# Editing a minibinder against a bacterial transcriptional regulator

The target is a bacterial transcriptional regulator.

Target sequence: MGKSLDRLKELAAGRMSSWHEEAEWYRQNSGWLKYSSKIAFHILCVLDEKDISQKELALRMGVSPQYVSKIVKGKENLSLETIWKIEQALDITLFSVNRNMQ

Starting binder sequence: SYEGLSDAEVAKFKKALIADNKRRYGGPLESGEPVPLPELMQDMMDLRALAKADPKFEEQARQADAVKRRLKETGDPSALADFLKANEALLQ

A model of the two together, with the target as the first chain:
């Protein structure tokens, strides 16, 4: 349970520095960021449901925990390869196009 | 390491988190701007974990679980704002 206190300190220290700049960048880039944001949100929901840590996801994907942390912030332009790796690691579907072509 | 933090230090960090969440979520609700859902979900997971760290917050932990579930199902941040308002006095 010490992880929640670590997270709380990180939030308190970090949030005060960039809120305005972050909102402006989000507005300027909202077209593609909405997809990244939705994917990140879904990943976090799956991690919570399956009780998988971000560190464990990183291990399954063969990437650093820092990279997973960036993915779940929803501001990364994710490659299709990265999306596929996440789908395999979590046994989920994140990307589906062909069903909507009819 | 944050292991062994006193009750006063925990209360201070909870206050900072709640104040930051009010700025982040109160502003978008008032202005109608979309709230970034990944950050909301992360914040809710952190609040749930914090509430579960101390048995005296058992009711808050149950409430946090319900808010988390609603956020996952609907994407609606208002339940988080209501949770924070309802618990402000407790975290003083």
């Amino acid at each position: 349970m010490g992880k929640s206190l670590d997270r709380l300190k990180e939030l308190a220290a970090g949030r005060m520095s960039s809120w305005h700049e972050e909102a402006e960048w989000y507005r300027q880039n909202s077209g593609w960021l909405k997809y990244s944001s939705k994917i990140a949100f879904h990943i976090l929901c799956v991690l919570d449901e399956k009780d998988i840590s971000q560190k464990e996801l990183a291990l399954r994907m063969g990437v650093s925990p820092q990279y997973v942390s960036k993915i779940v912030k929803g501001k990364e332009n994710l490659s299709l390869e990265t999306i596929w790796k996440i789908e395999q690691a979590l046994d989920i579907t994140l990307f589906s196009v062909n069903r909507n072509m009819q | 390491s944050y292991e062994g933090l006193s009750d006063a230090e925990v209360a201070k960090f909870k206050k900072a988190l709640i104040a930051d969440n009010k700025r982040r979520y109160g502003g978008p609700l008032e202005s109608g701007e979309p709230v970034p859902l990944p950050e909301l979900m992360q914040d809710m997971m952190d609040l749930r974990a914090l509430a579960k760290a101390d048995p005296k917050f058992e009711e808050q932990a149950r409430q946090a679980d319900a808010v988390k579930r609603r956020l996952k199902e609907t994407g609606d941040p208002s339940a988080l704002a209501d949770f924070l308002k309802a618990n402000e006095a407790l975290l003083q």

Every structure and effect on binding here is a computational prediction, not a measurement.

## Round 1: A to L at position 16, R to Q at 24, L to M at 37, E to S at 39

Together, these edits compromise predicted affinity, and the starting design remains the running best. In that design, binder A16 grazes target A12 and R24 lies against target W19, both from helix 1. In helix 2, L37 rests on target F41, while E39 pairs with target K75 but sits near the like-charged E22. Serine cannot keep that salt bridge, but the variant has no reliable pose to show which edit hurts.

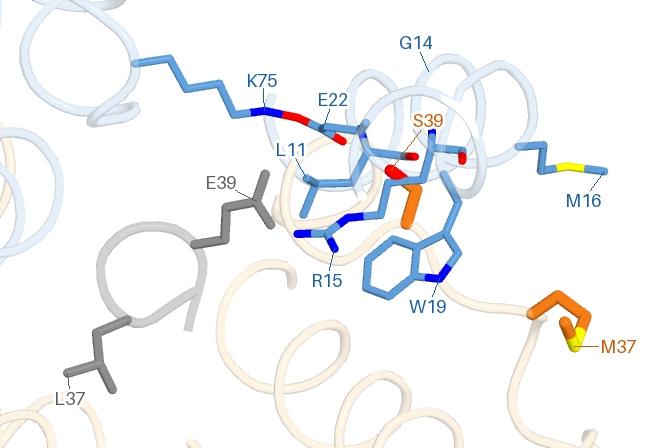
Binder edits E to S at 39 and L to M at 37, overlaid on the earlier pose near target W19, E22 and K75, with old side chains gray, new ones orange and target residues blue. In every panel, a dashed line is a polar contact in that particular model; only those that persist from model to model count as bonds in the text.

## Round 2: K to W at position 52, K to Y at 72

With this pair, predicted binding weakens, so neither edit is kept. Binder K52 is a loop residue with no stable target contact. K72, in helix 3, lies against target C45 and E49 and forms salt bridges with D48 and E49. The variant cannot be placed confidently, but removing a positive charge from this acidic patch is a plausible cause.

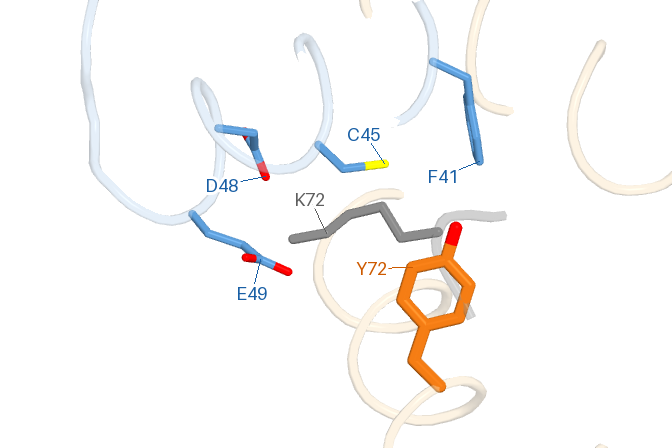
Binder K to Y at 72, overlaid on the earlier pose beside target F41, C45, D48 and E49.

## Round 3: D to H at position 54

Compared with the running best, this binder shows a large gain in predicted affinity and takes its place. Neither aspartate nor histidine at this loop position holds a target contact, although binder M45 now packs against target L44. Losing a negative charge may help the loop settle, but the contacts do not explain so large an effect.

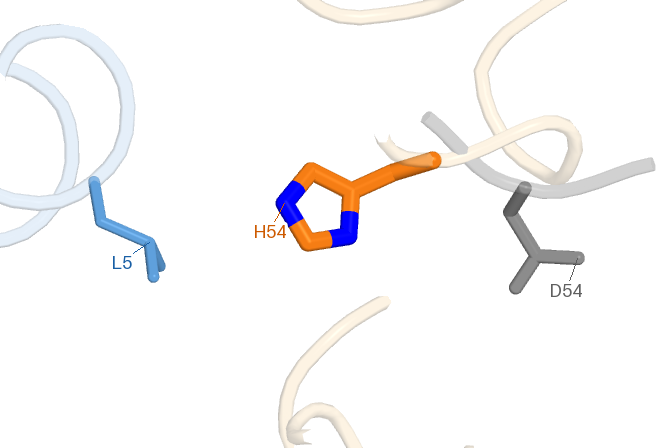
Binder D to H at 54, shown with target L5.

## Round 4: F to K at position 13, L to F at 37, Q to K at 42, D to E at 43

Introduced together, these edits severely impair predicted binding and are dropped. In the running best, binder F13 covers target L8 and A12, and L37 meets target F41. Binder Q42 lies on target L44 and hydrogen-bonds to Q54, while D43 pairs with target R7. Two lysines thus replace residues touching nonpolar surface, which could be costly, but no dependable pose emerges to test that.

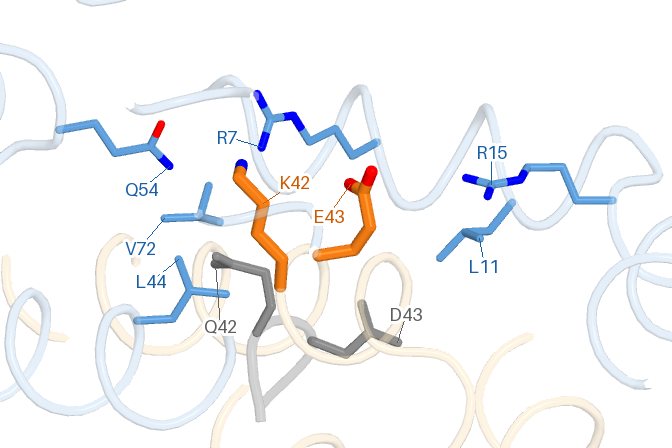
Binder D to E at 43 and Q to K at 42, with target R7, L44, Q54 and V72.

## Round 5: D to V at position 43, L to Y at 50, K to R at 68, L to I at 71

After these edits, the binder is expected to bind far more loosely, and the running best stands. Valine cannot reproduce binder D43's salt bridge with target R7. The other edits reshape existing contacts: binder L50 on target L8, K68 paired with target D48, and L71 on target F41. The variant's placement is uncertain, so lost charge and poor fit cannot be told apart.

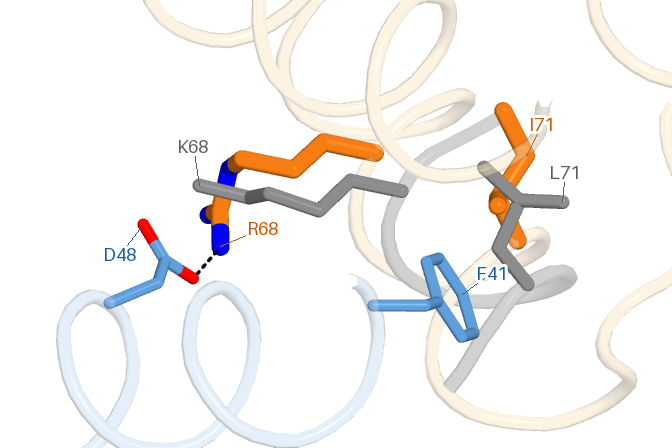
Binder K to R at 68 and L to I at 71, with target F41 and D48.

## Round 6: P to D at position 36, K to M at 68

This pair boosts predicted affinity and is carried forward. Binder P36, in the loop before helix 2, has no lasting target contact, whereas D36 brings a negative charge to the edge of target K73 and K75. Binder M68 keeps the lysine's packing against target D48 but loses its salt bridge, and binder R48 now pairs with D48.

Elsewhere, binder D46 and L50 pick up target S4, while M41 leaves target D48. Better charge matching may explain the gain, though neither edit is tested alone.

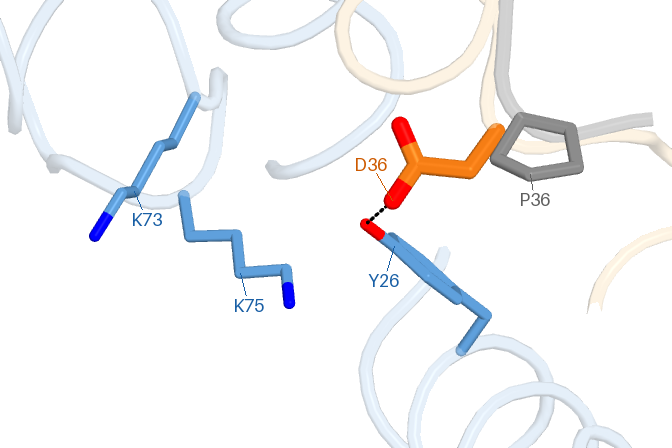
Binder P to D at 36, with target Y26, K73 and K75.

## Round 7: F to L at position 13, D to R at 20, G to A at 27, P to K at 28

With these helix 1 edits, predicted binding holds steady, and the running best is unchanged. Binder F13 contacts target L5, L8, K9 and A12, and D20 lies on target L11. Neither replacement keeps those contacts, and positions 27 and 28 have none before or after. The pose shifts, with binder A16 losing target L11 and A12 and M41 regaining target D48. The model apparently tolerates a looser helix 1 here.

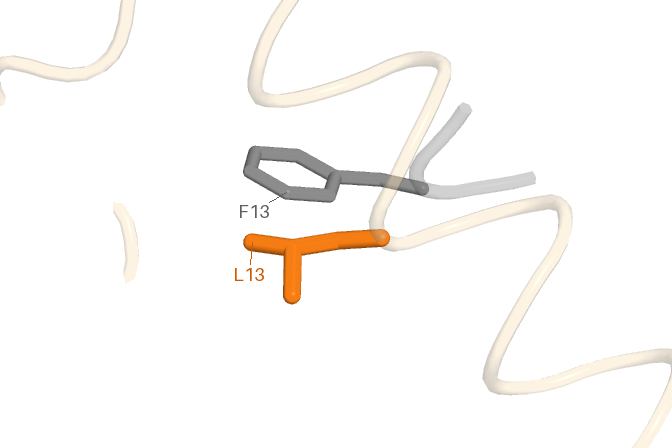
Binder F to L at 13, with the old binder overlaid on the new pose and no target residue near enough to draw.

## Round 8: R to Q at position 23, P to R at 28

Relative to the running best, this binder shows essentially no change in predicted affinity, and it is not adopted. Binder R23 only brushes target S17 and S18, and glutamine loses even that. Position 28 stays uninvolved with either side chain. Both helix 1 sites look peripheral in this design.

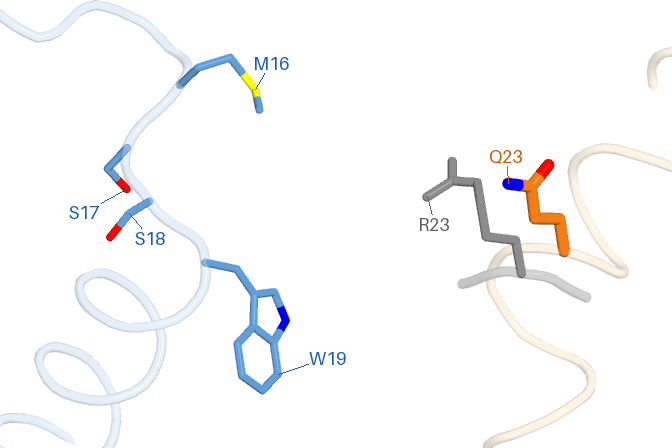
Binder R to Q at 23, beside target M16, S17, S18 and W19.

## Round 9: E to K at position 39, D to L at 46

These helix 2 edits have no appreciable effect on predicted binding and are left behind. Binder E39 has no persistent contact by now, and K39 lands near the like-charged target R7. Binder L46 trades the aspartate's backbone hydrogen bond with target S4 for packing against S4 and L8. Binder R24 gains polar contacts with target S17 and E22, while M45 and L50 lose packing, so gains and losses may cancel.

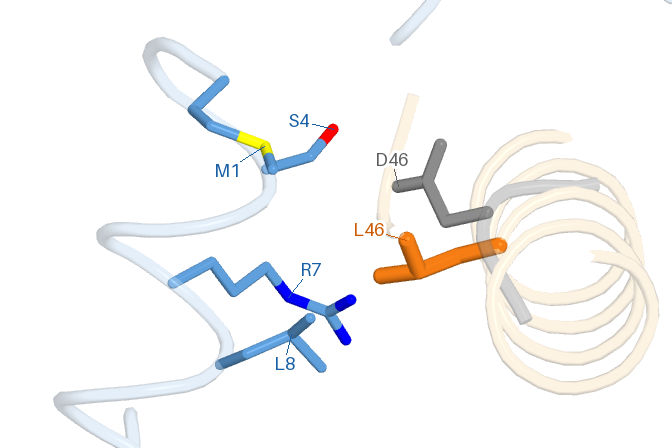
Binder D to L at 46, with target M1, S4, R7 and L8.

## Round 10: G to Q at position 26, V to I at 35, Q to L at 42, A to G at 53

After these edits, the binder is predicted to bind tighter, and it becomes the running best. Of the four positions, only 42 engages the target. Binder Q42 hydrogen-bonds to target Q54, whereas L42 nestles against target L44, V72 and K73. Leucine suits that largely nonpolar surface, making it the likeliest contributor, although it is not isolated.

Binder Y2 also gains packing on target L5 and L8 and a hydrogen bond to the K3 backbone, while binder D46 and L50 release target S4.

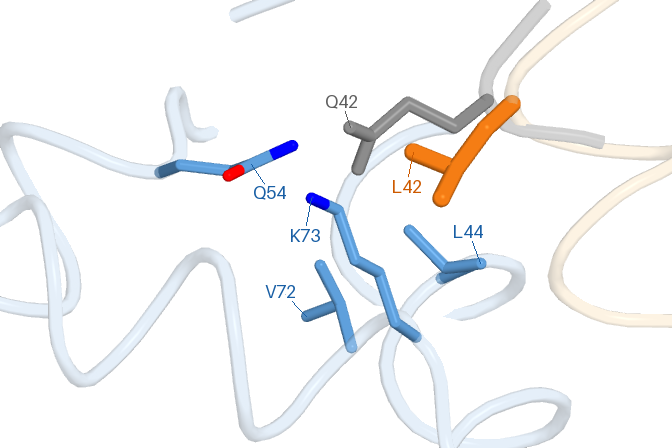
Binder Q to L at 42, with target L44, Q54, V72 and K73.

## Round 11: Y to F at position 2, A to H at 16, R to V at 23, R to V at 24

This combination compromises predicted affinity and is set aside. Phenylalanine lacks the hydroxyl with which binder Y2 may hold the target K3 backbone, and histidine is bulky where binder A16 fits against target L11 and A12. The two binder arginines lie by target H20, R23 only marginally. The pose shifts, and none of the new residues keeps a target contact. Binder L5, K12 and F13 also lose packing, suggesting a wider loosening of the binder's N-terminal region.

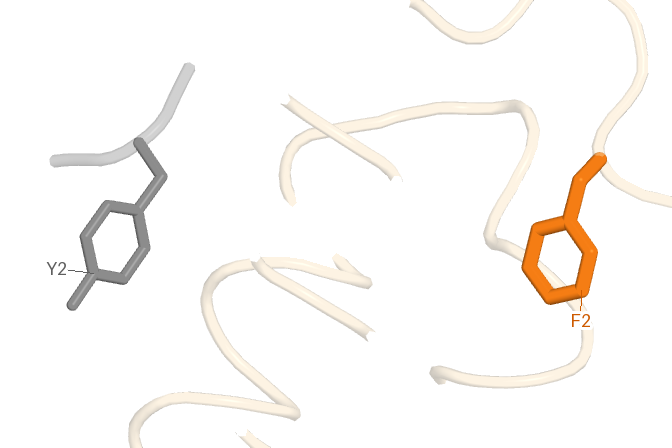
Binder Y to F at 2, with the old binder overlaid on the new pose and no target residue within drawing range.

## Round 12: M to E at position 41

With this single edit, predicted binding weakens sharply, so methionine stays. Binder M41, in helix 2, packs against target F41, L44 and C45, while glutamate finds no stable contact. The pose moves, and binder L42 loses target V72. A carboxylate is probably too costly to bury on this hydrophobic patch, and the nearby target D48 may repel it.

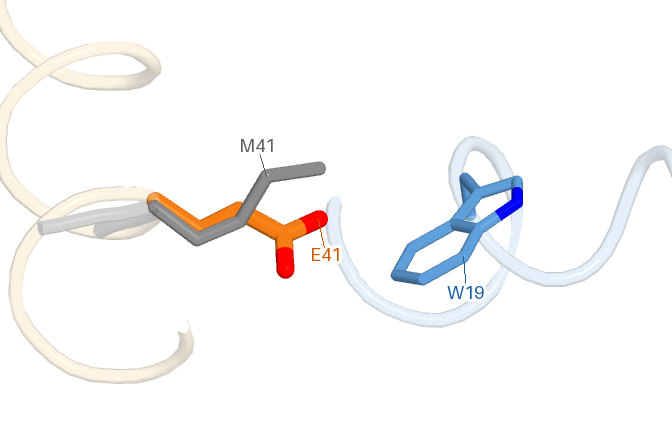
Binder M to E at 41, with the old binder overlaid on the new pose and target W19 shown.

## Round 13: K to I at position 12, P to I at 38, E to N at 39, L to Y at 42

Against the running best, this binder shows a large loss of predicted affinity and is discarded. Binder P38 fits among target S37, A40, F41 and K73, but isoleucine retains only S37 and F41. Binder Y42 keeps target L44 but loses the leucine's contacts with V72 and K73. Binder I12 merely skims target A12, where lysine packs, and N39 swaps a faint contact with target W19 for a hydrogen bond to H20. The larger side chains at 38 and 42 may fit poorly, though neither is tested separately.

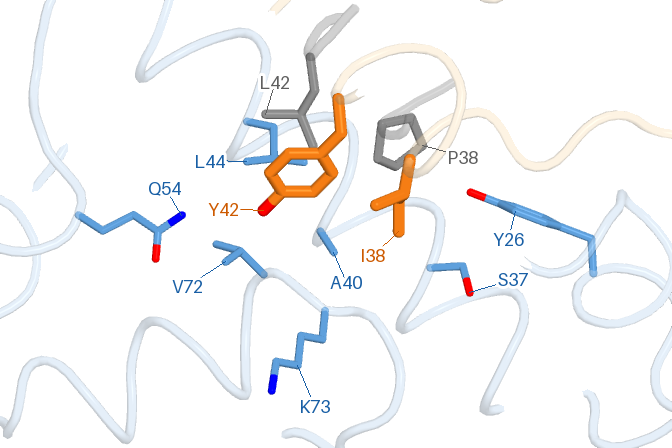
Binder P to I at 38 and L to Y at 42, with target S37, A40, L44, V72 and K73.

## Round 14: R to Q at position 23, L to W at 71

In this binder, the pair greatly impairs predicted binding and is not retained. Binder position 23 remains marginal near target S18. Binder L71 packs on target F41, but tryptophan hardly reaches it, and the pose shifts, costing binder Y2 its contacts with target K3 and L8. Since Q23 is tolerated in round 8, albeit in another background, tryptophan's bulk is the likelier cause.

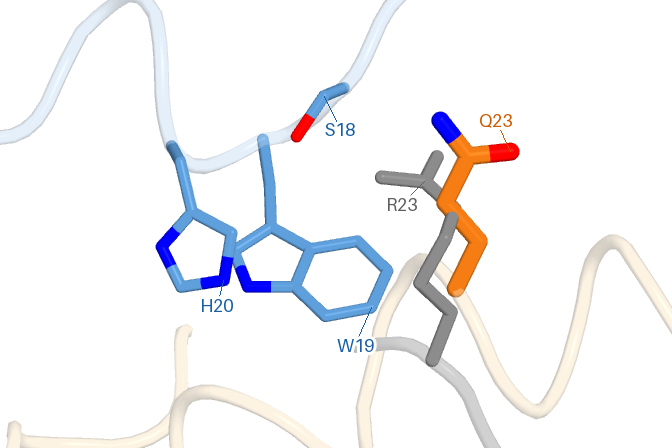
Binder R to Q at 23, with target S18, W19 and H20.

## Round 15: P to L at position 38, D to P at 46

After this pair, the binder is expected to bind much more loosely, leaving the running best in place. Binder L38 keeps the proline's contacts and adds target L44. Binder D46 touches target G2 and holds K3 through a salt bridge and a backbone hydrogen bond, all lost with P46. Binder D36, L42 and M45 also lose contacts.

Leucine is tolerated at 46 in round 9, before the K3 contacts appear, so the damage may reflect their loss or proline distorting helix 2. L38 could also contribute.

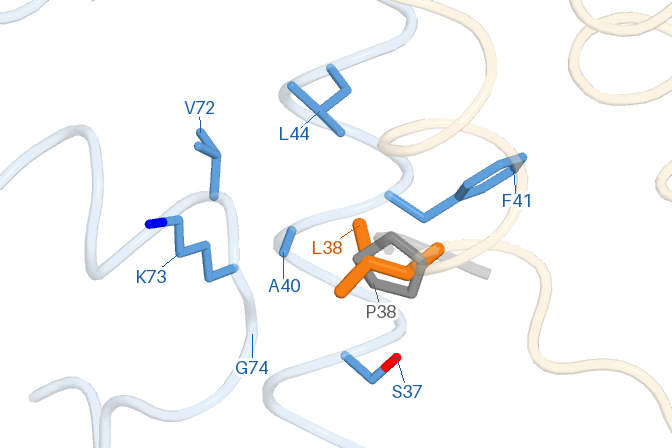
Binder P to L at 38, with target S37, A40, F41, L44 and K73.

## Round 16: K to V at position 14, N to I at 21, A to V at 64, R to K at 69

These edits boost predicted affinity and are carried forward. None of the positions, in binder helices 1 and 3, holds a target contact before or after, and binder M45 actually loses target L44 and D48. The added hydrophobic side chains might stabilize the binder's fold, but the contacts do not account for the gain.

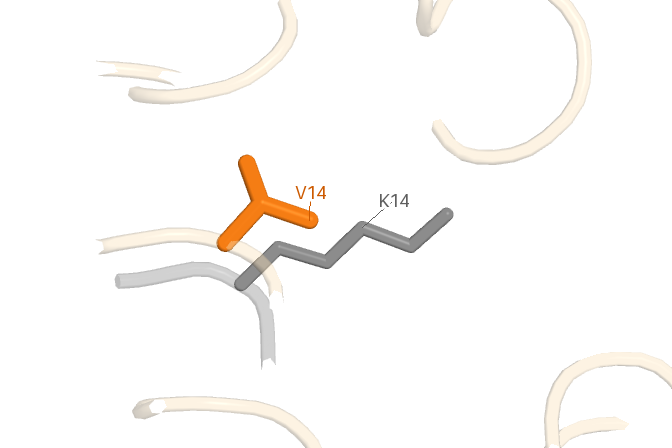
Binder K to V at 14, with no target residue close enough to draw.

## The overall best design

The round 16 binder is the overall best, combining the edits of rounds 3, 6, 10 and 16. It has a confidently modelled interface and is predicted to bind far better than the starting design.

Final sequence: SYEGLSDAEVAKFVKALIADIKRRYQGPLESGEPIDLPELMLDMMDLRALAKGHPKFEEQARQVDAVMKRLKETGDPSALADFLKANEALLQ

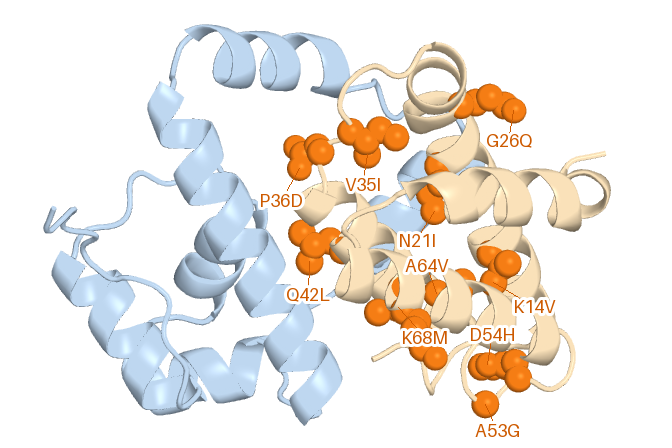
The final complex, with the target pale blue, the binder pale orange and side chains that differ from the start as orange spheres.

## What this target wants from a binder

The predictions favor a snug nonpolar core against the target helix bearing F41 and L44. Binder M41 has the clearest support, joined by L37, P38, L71 and L42, which extends the packing to target V72 and K73.

Around that core, they favor complementary charges: binder R48 and K72 toward target D48, D36 toward target K75, and D43 and D46 toward target K3. Binder Y2, L5, F13 and A16 cover the target's N-terminal helix with aromatic or aliphatic side chains, although this contact can loosen without a predicted penalty, as in round 7. Positions outside the interface also matter, notably binder H54.

The predictions argue most directly against a negative charge at binder position 41. With less certainty, because those edits come in groups, they disfavor larger side chains at 38, aromatics at 42, 71 or 72, and proline at 46.